# Substitutions in a minibinder against a bacterial NAD metabolism ATPase/kinase-like protein

The target is a bacterial NAD metabolism ATPase/kinase-like protein, or possibly one domain of it.

Target sequence: MRIIITGAESSGKSTIAEHLGRQFHLPYALEYARFYLEEKGPEYDLELLIRLSRLHLKYQRAEVDPEVPIGIFDTDMINYKIWAEEVFGHCPGQIFEAVEQESSHVYLLCKPDLPWEADLLRESPNDREILYQRHLSEVKRLNRPYVIVAGDGFQRLANAEAALESLMSLHTGRL

Starting minibinder: QPPGVKRTSLRYVGLVVNNELQFAVFLFRIEDGDTTTYHVIFIDSHGEVEDVATTDSYEEADAAVTARIREELASR

The predicted pose of the binder on its target:
Amino acid sequence: MRIIITGAESSGKSTIAEHLGRQFHLPYALEYARFYLEEKGPEYDLELLIRLSRLHLKYQRAEVDPEVPIGIFDTDMINYKIWAEEVFGHCPGQIFEAVEQESSHVYLLCKPDLPWEADLLRESPNDREILYQRHLSEVKRLNRPYVIVAGDGFQRLANAEAALESLMSLHTGRL
Amino acid sequence: QPPGVKRTSLRYVGLVVNNELQFAVFLFRIEDGDTTTYHVIFIDSHGEVEDVATTDSYEEADAAVTARIREELASR
């Protein structure tokens, strides 16, 4: 089982991945490949993004043995698909096939806005909400299990723990 | 929403499998004048709402969220 932490962009995903890995004594991997691109500056092409997607997979396999029963990961290939679509207007075949071939992925989706507040205010989605909805749409399209969590500060970590327990219950063959 | 009552969602956890809601839990803070209470609700796979807790203690409400989720997972 691969527990994928995704949703709204920020360093908060890495903090959640580390916390859950330490608290539950599970192996975890961060998104190290993104830091490489940030050092190169804002100008890059689609070929570099494809290389980064392969680097991401390489680092995840180095940090978490593929044979472990449960691992925690800061994002997956869905993030690279959405990234390619946002910046270049399409997804290359290599990234698309990687998304479709990922197996045993279950998702911890960090929602930026609470469902009640967004519905009540009838506000136009911000960039974080649009990005969250794109991640959710892909997870639904692929029919993969997920837990939606919302909240701030210490509530976010408590929600992440509850989400992990919920997702791990699917690995025992009951869900 | 009733005037003078402020409802703030502090926690939300919702599990979805096969595009079907399995359960959801909310923790709300309810402010009514000088009174502050915390409500925990559970929503099952059929959309049925259960009032799990109503308390003036955040710590009790927070513990009720965790306990209710673990109870649900144990029943599956």
């Amino acid at each position: 089982m691969r527990i994928i932490i995704t949703g709204a962009e920020s360093s908060g995903k890495s903090t959640i991945a580390e916390h859950l890995g330490r608290q539950f004594h599970l192996p975890y991997a961060l998104e190290y490949a993104r830091f490489y691109l940030e050092e190169k500056g804002p100008e890059y092409d689609l070929e570099l993004l494809i290389r980064l997607s392969r680097l991401h997979l390489k680092y995840q396999r180095a940090e978490v043995d593929p044979e472990v029963p449960i691992g925690i990961f800061d994002t997956d290939m869905i993030n690279y698909k959405i990234w390619a679509e946002e910046v270049f207007g399409h997804c290359p075949g290599q990234i698309f096939e990687a998304v479709e071939q990922e197996s045993s992925h279950v998702y911890l989706l960090c929602k930026p806005d609470l469902p009640w507040e967004a519905d009540l205010l009838r506000e136009s989605p911000n960039d974080r909400e649009i990005l969250y909805q794109r991640h959710l749409s892909e997870v639904k399209r692929l029919n993969r299990p997920y837990v939606i969590v919302a909240g701030d500060g210490f509530q976010r970590l408590a929600n992440a723990e509850a989400a992990l327990e919920s997702l791990m219950s699917l690995h025992t063959g009951r869900l | 929403q009733p005037p003078g009552v402020k409802r703030t969602s502090l926690r939300y956890v919702g599990l979805v499998v096969n595009n079907e809601l399995q359960f959801a839990v909310f923790l709300f803070r309810i402010e009514d004048g000088d009174t502050t209470t915390y409500h925990v609700i559970f929503i099952d796979s059929h959309g049925e709402v259960e009032d799990v807790a109503t308390t003036d203690s955040y710590e009790e409400a927070d513990a009720a969220v965790t306990a209710r989720i673990r109870e649900e997972l144990a029943s599956r």

All structures and binding outcomes here are computed predictions, and none comes from an assay.

## Round 1

The binder substitution V17Y would impair predicted recognition of the target. True?

True, and the starting design remains the current lead. Val17, on the binder's first strand, rests against the target's Leu170. With tyrosine there, the binder has no reliable modelled position on the target. A plausible inference is that this hydrophobic spot suits a compact side chain better than a large ring with a polar tip.

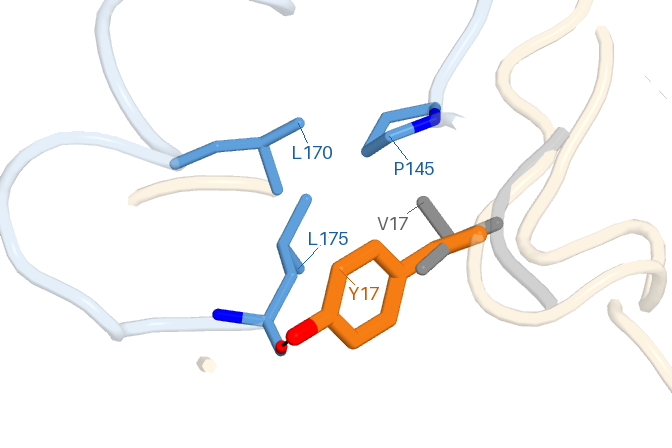
V17Y near target Pro145, Leu170 and Leu175, with the old side chain in gray, the new in orange and target residues in blue. These views use one predicted model apiece and draw its polar contacts as dashes; only those that persist from model to model count as bonds in the text.

## Round 2

Does I69H improve predicted binding to the target?

Yes, greatly, and this variant becomes the current lead. Ile69, on the binder's helix, only grazes target Ala162 and Ser166. Histidine packs against Ala162 and hydrogen-bonds to Ser166, so its polar ring seems a better match for this partly polar surface. Elsewhere, binder Leu15 reaches target Leu170, and the backbone of binder Tyr12 bonds to target Asn159, while binder Arg11 and Val13 give up some contacts.

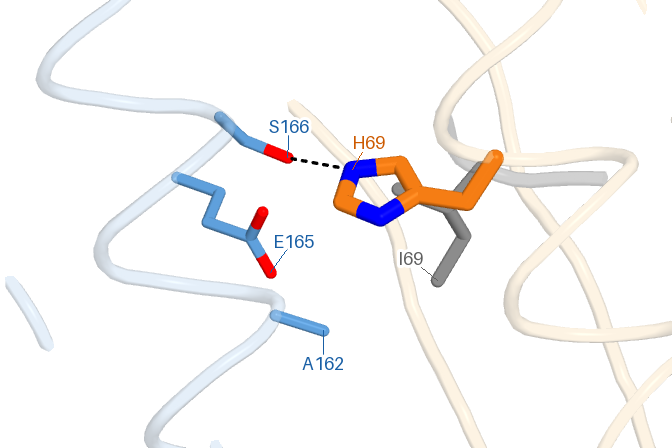
I69H beside target Ala162, Glu165 and Ser166.

## Round 3

In which direction does L10V+N18Q+L73R shift predicted affinity?

Steeply downward, so the current lead stays. Beforehand, binder Leu10 skims the target, Asn18 hydrogen-bonds from a loop to target Asn143, and Leu73 packs from the helix against target Glu165 and Ser166. The variant cannot be placed with confidence. A longer amide at 18 or a charge at 73 could disturb those contacts, but the effects cannot be separated.

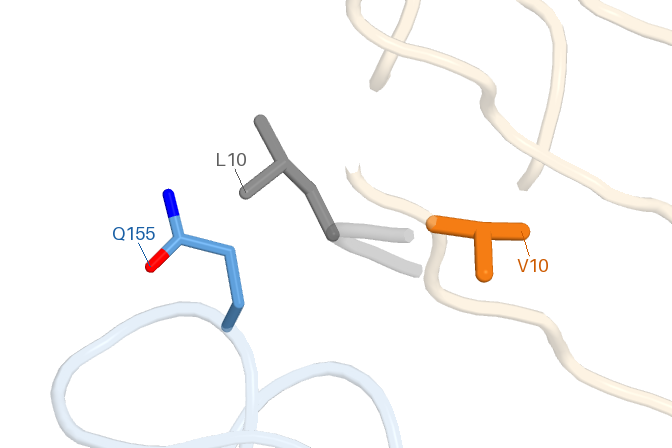
L10V near target Gln155, with the variant overlaid on the earlier design's pose.

## Round 4

S9T+Y12G+G14E would impair modelled recognition of the target. True?

Not true; modelled recognition improves, and all three first-strand substitutions enter the current lead. Thr9 packs against target Ala150, where serine had no lasting contact. Gly12 gives up tyrosine's packing on target Ile148 and its bond to Asn159, but pairs with the backbone of Ala150. Glu14 both packs on Ile148 and bonds to its backbone, whereas glycine hardly met the target. Together they appear to improve the pairing of binder and target strands, though none can be credited alone.

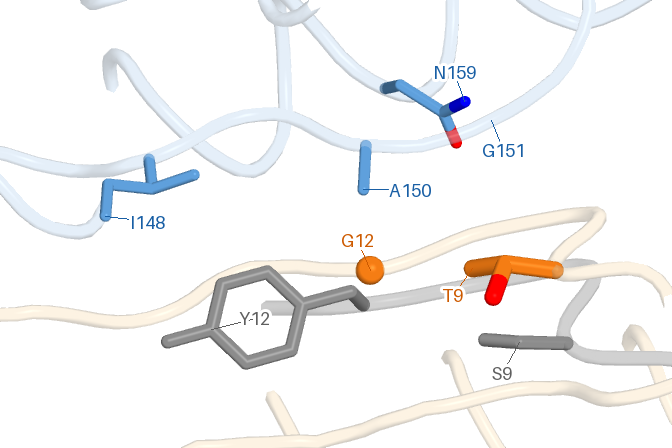
Y12G and S9T with target Ile148, Ala150, Gly151 and Asn159.

## Round 5

Does G12F+V16W+V17F improve computed binding?

No, computed binding is far worse, and the variant is set aside. Phe12 packs on target Ile148 and Val149 but trades the backbone bond with Ala150 for one to Asn159. Trp16 keeps valine's contacts with target Tyr146, while Phe17 keeps target Pro145 and loses Leu170. Binder Arg11 and Val13 also lose some packing. Three added aromatic side chains may be too bulky for the strand to seat well.

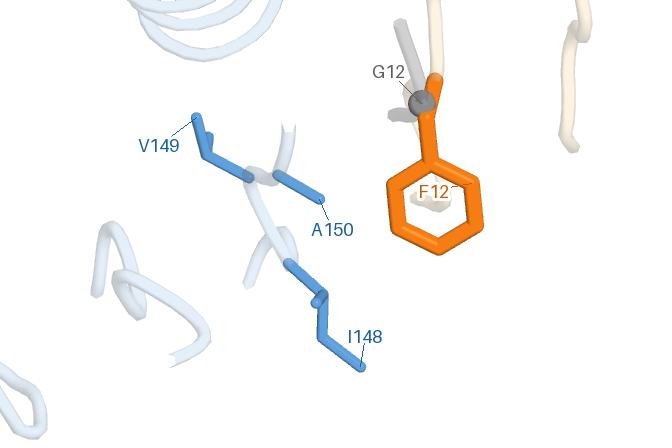
G12F beside target Ile148, Val149 and Ala150.

## Round 6

Which way is K6I expected to shift affinity?

Neither way; predicted affinity is about the same, and the current lead keeps lysine. Lys6, early in the binder's first strand, only brushes target Trp116, and isoleucine makes no lasting contact. Trading charge for hydrophobicity probably matters little at this fringe of the interface.

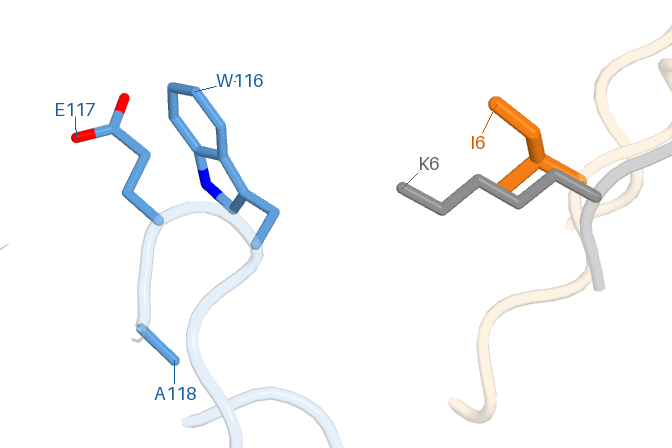
K6I near target Trp116, Glu117 and Ala118.

## Round 7

L73F would impair predicted recognition of the target. True?

True, and severely, so leucine stays. Binder Leu73 lies against Glu165 and Ser166 on a target helix, while phenylalanine meets Glu165 and Ser169. Binder His69 gains a hydrogen bond to the backbone of target Ala162, but binder Val13 loses its packing on both Ala162 and Ala163. The larger, rigid ring may shift the binder along the target helix at the first strand's expense.

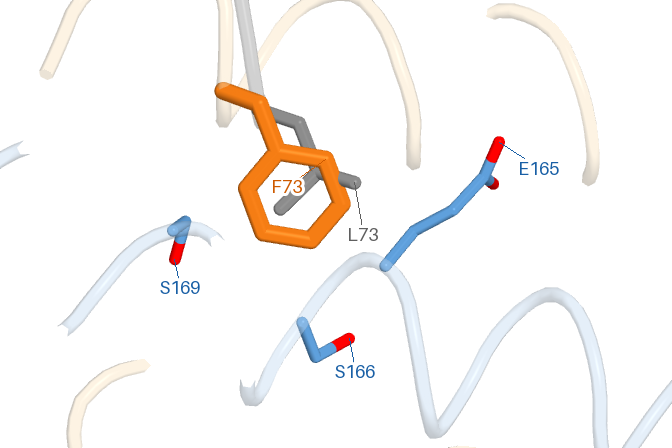
L73F with target Glu165, Ser166 and Ser169.

## Round 8

Does E14M+V16M+H69Q improve modelled binding?

No, it is roughly neutral, and the current lead is unchanged. Met14 and Met16 preserve the backbone bonds and packing with target Ile148 and Tyr146, respectively. Gln69 still packs on target Ala162 and bonds to its backbone in place of Ser166. Binder Thr9 and Leu10 add backbone bonds with target Asp152, without a net benefit. The new side chains seem to do much the same jobs as the old.

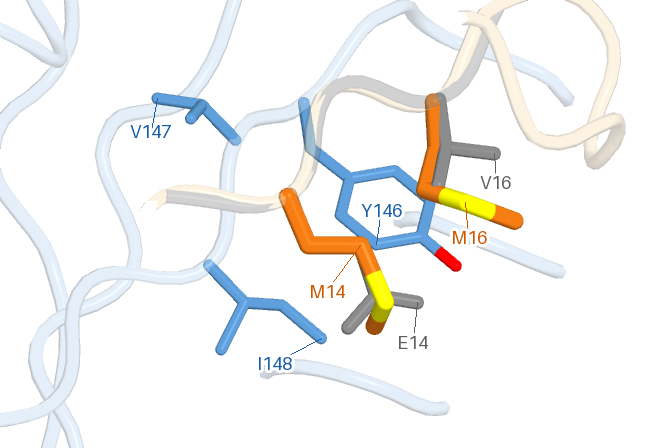
E14M and V16M along target Tyr146, Val147 and Ile148.

## Round 9

In which direction does H46D move computed affinity?

In neither; computed affinity holds about steady, and the substitution is not carried forward. Position 46 lies in a binder loop, where neither histidine nor aspartate keeps contact with the target. That probably explains why the added negative charge has so little effect.

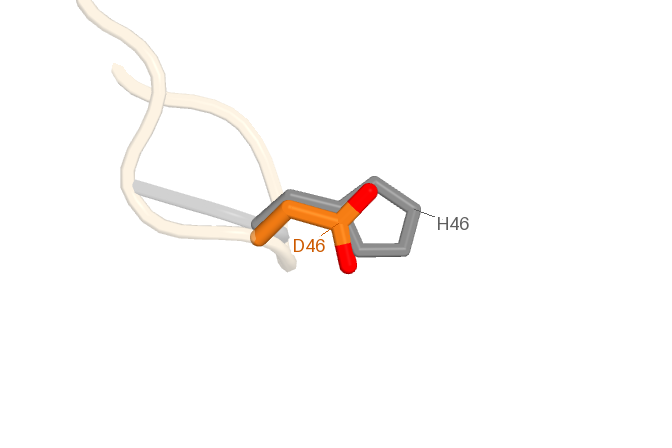
H46D, with no target residue close enough to be drawn.

## Round 10

L10A+R11K+F23M would impair computed recognition of the target. True?

True, by a wide margin, and the current lead stands. Binder Leu10 bonds through its backbone to target Asn159, while binder Arg11 packs on target Gln155 and Asn159 and hydrogen-bonds to the latter. Phe23, on the binder's second strand, just grazes target Ser166. No dependable complex emerges for the variant. Lysine may fail to replace arginine's broad hydrogen-bonding head, although the other substitutions could also contribute.

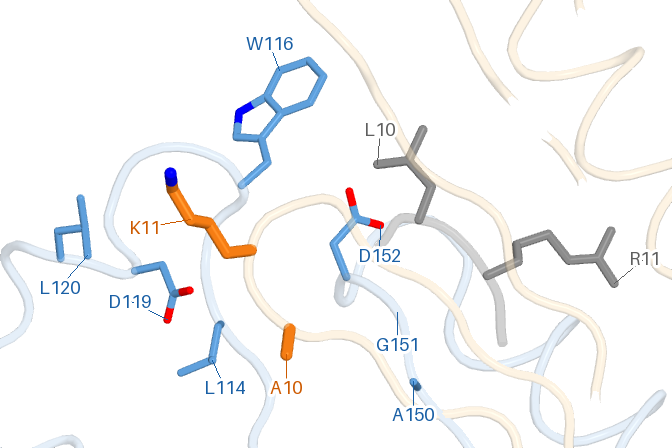
R11K and L10A overlaid on the earlier design's pose, with target residues including Trp116, Asp119, Ala150 and Asp152.

## Round 11

Is R11K+G12Y+Y58F predicted to improve binding?

No, predicted binding is worse, and none of these is kept. Lys11 still packs on target Asn159 but loses arginine's hydrogen bond to it and the contact with Gln155. Phe58, on the binder's helix, lacks the hydroxyl that bonded to target Gln155. Tyr12 keeps its backbone pairing and adds packing on target Ile148 and Ala150, while binder Val13 and Asn19 lose packing. The lost polar contacts plausibly outweigh what the new ring offers.

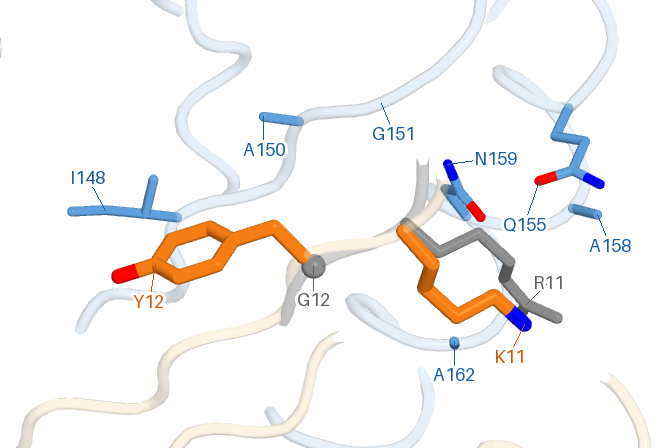
R11K and G12Y with target residues including Ile148, Ala150, Gln155 and Asn159.

## Round 12

Which way does L15H+N19E+F23I shift expected affinity?

Sharply downward, leaving the current lead in place. Binder Leu15 sits against the hydrophobic target residues Val147 and Leu170. Asn19, in a binder loop, packs on target Lys140 and hydrogen-bonds to its backbone and to Asn143, while binder Phe23 is peripheral. The variant has no trustworthy modelled placement. Histidine brings polarity to a greasy patch, and glutamate's side chain cannot donate hydrogen bonds as asparagine's does, so either could be costly.

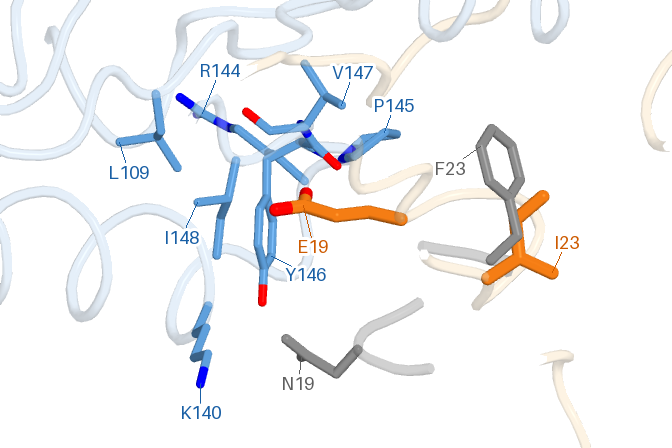
N19E and F23I overlaid on the earlier design's pose, with target residues including Lys140, Arg144, Tyr146 and Val147.

## Round 13

R11N+N19E+H69Y would impair modelled recognition of the target. True?

True; modelled recognition is far poorer, and the variant is dropped. All three original side chains make hydrogen bonds: Arg11 to target Asn159, Asn19 to target Lys140 and Asn143, and His69 to target Ser166. The variant's position is too uncertain to show new contacts. Changing reach or chemistry at three polar anchors probably unsettles the interface, but the share of each is unknown.

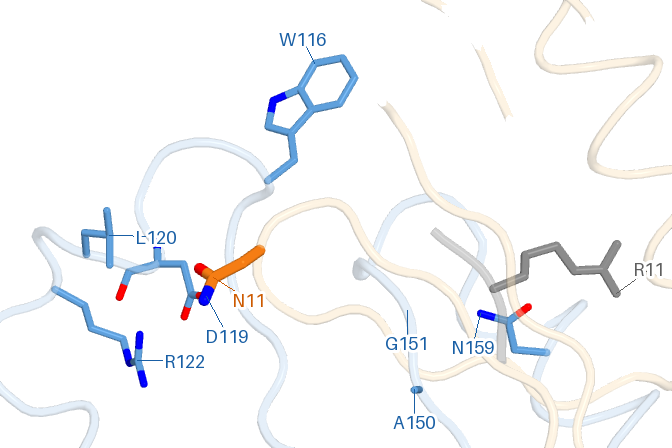
R11N overlaid on the earlier design's pose, with target residues including Trp116, Asp119, Ala150 and Asn159.

## Round 14

Does L15N improve predicted binding?

No, it makes predicted binding far worse, and the current lead keeps leucine. Binder Leu15 nestles against target Val147 and Leu170, and with asparagine no convincing bound arrangement appears. This single substitution isolates position 15. It suggests a need for a hydrophobic side chain, consistent with the result for the histidine variant in round 12.

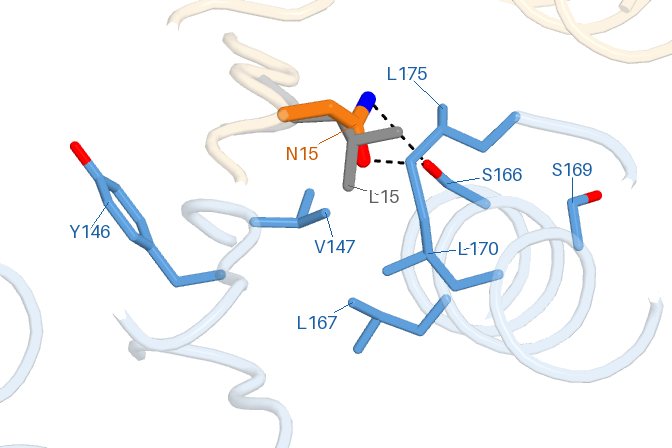
L15N with target residues including Val147, Ser166, Leu167 and Leu170.

## Round 15

In which direction does K6E+V16F+T35I shift modelled affinity?

Upward, and the variant becomes the current lead. Phe16 retains valine's backbone bond and packing with target Tyr146 and also reaches Ile148, which binder Glu14 stops packing against. Binder Asn18 picks up a hydrogen bond to target Asn143. Neither Glu6 nor Ile35, on the binder's third strand, has a lasting target contact. The ring spanning two target side chains is the likeliest cause, though it is not tested alone.

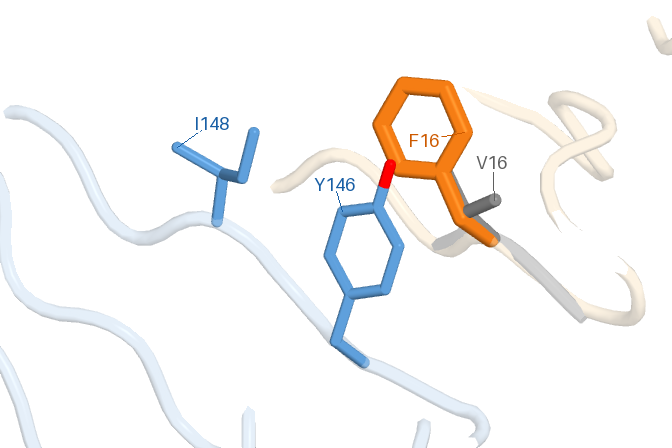
V16F beside target Tyr146 and Ile148.

## Round 16

E6K+F16V+T66D would impair predicted recognition of the target. True?

True, so the current lead is retained. Val16 holds on to target Tyr146 but does not reach Ile148, and binder Asn18 loses its bond to target Asn143. Binder positions 6 and 66 make no stable target contact before or after. This supports a role for Phe16, although an indirect effect of Asp66 on the binder's helix cannot be excluded.

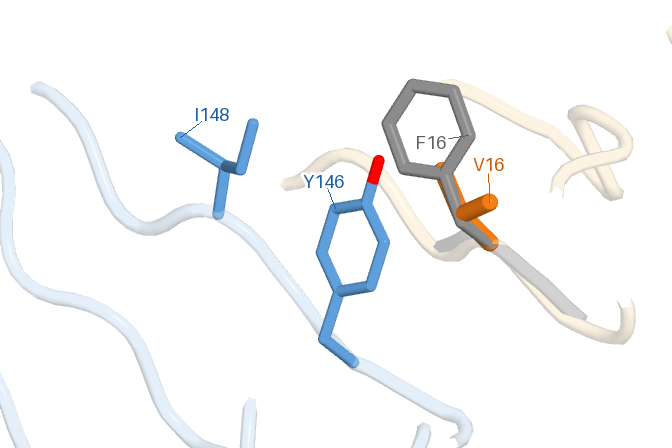
F16V beside target Tyr146 and Ile148.

## The best design and what the target wants

The best design comes from round 15. It carries K6E+S9T+Y12G+G14E+V16F+T35I+I69H, has a confidently modelled interface, and is predicted to bind far better than the start.

Final sequence: QPPGVERTTLRGVELFVNNELQFAVFLFRIEDGDITTYHVIFIDSHGEVEDVATTDSYEEADAAVTARHREELASR

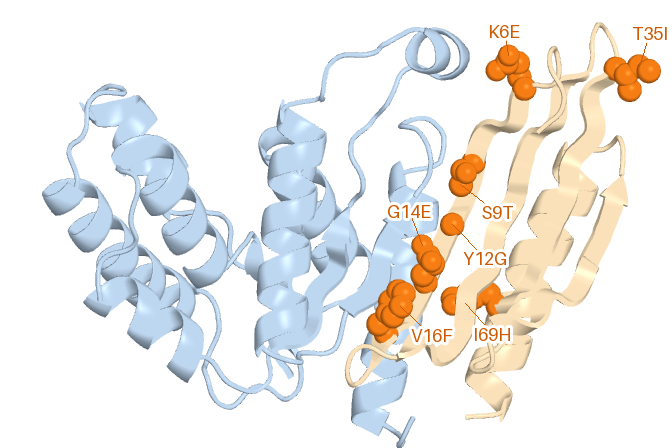
The final complex, with the target in pale blue, the binder in pale orange and side chains that differ from the start as orange spheres.

The predictions favor a binder strand that pairs through the backbones of positions 12, 14 and 16 with target Ala150, Ile148 and Tyr146. Gly12 and Phe16 feature in the best combination, and position 14 appears to accept glutamate or methionine. Between and beside them, aliphatic side chains suit the target's helix: Val13 against target Ala162 and Ala163, and Leu15 and Val17 against target Leu170.

On the binder's helix, the predictions favor leucine at 73 and a side chain at 69 that both packs and hydrogen-bonds, namely histidine or perhaps glutamine. They also favor keeping the polar anchors, though these are only altered alongside other residues: Arg11 and Tyr58 toward target Asn159 and Gln155, and Asn18 and Asn19 toward target Asn143 and Lys140.

The clearest things to avoid are a polar residue at binder position 15 and aromatic bulk at 17 or 73. Variants that put a ring back at 12 also fare worse in the predictions, while the lone substitutions at 6 and 46 make little difference.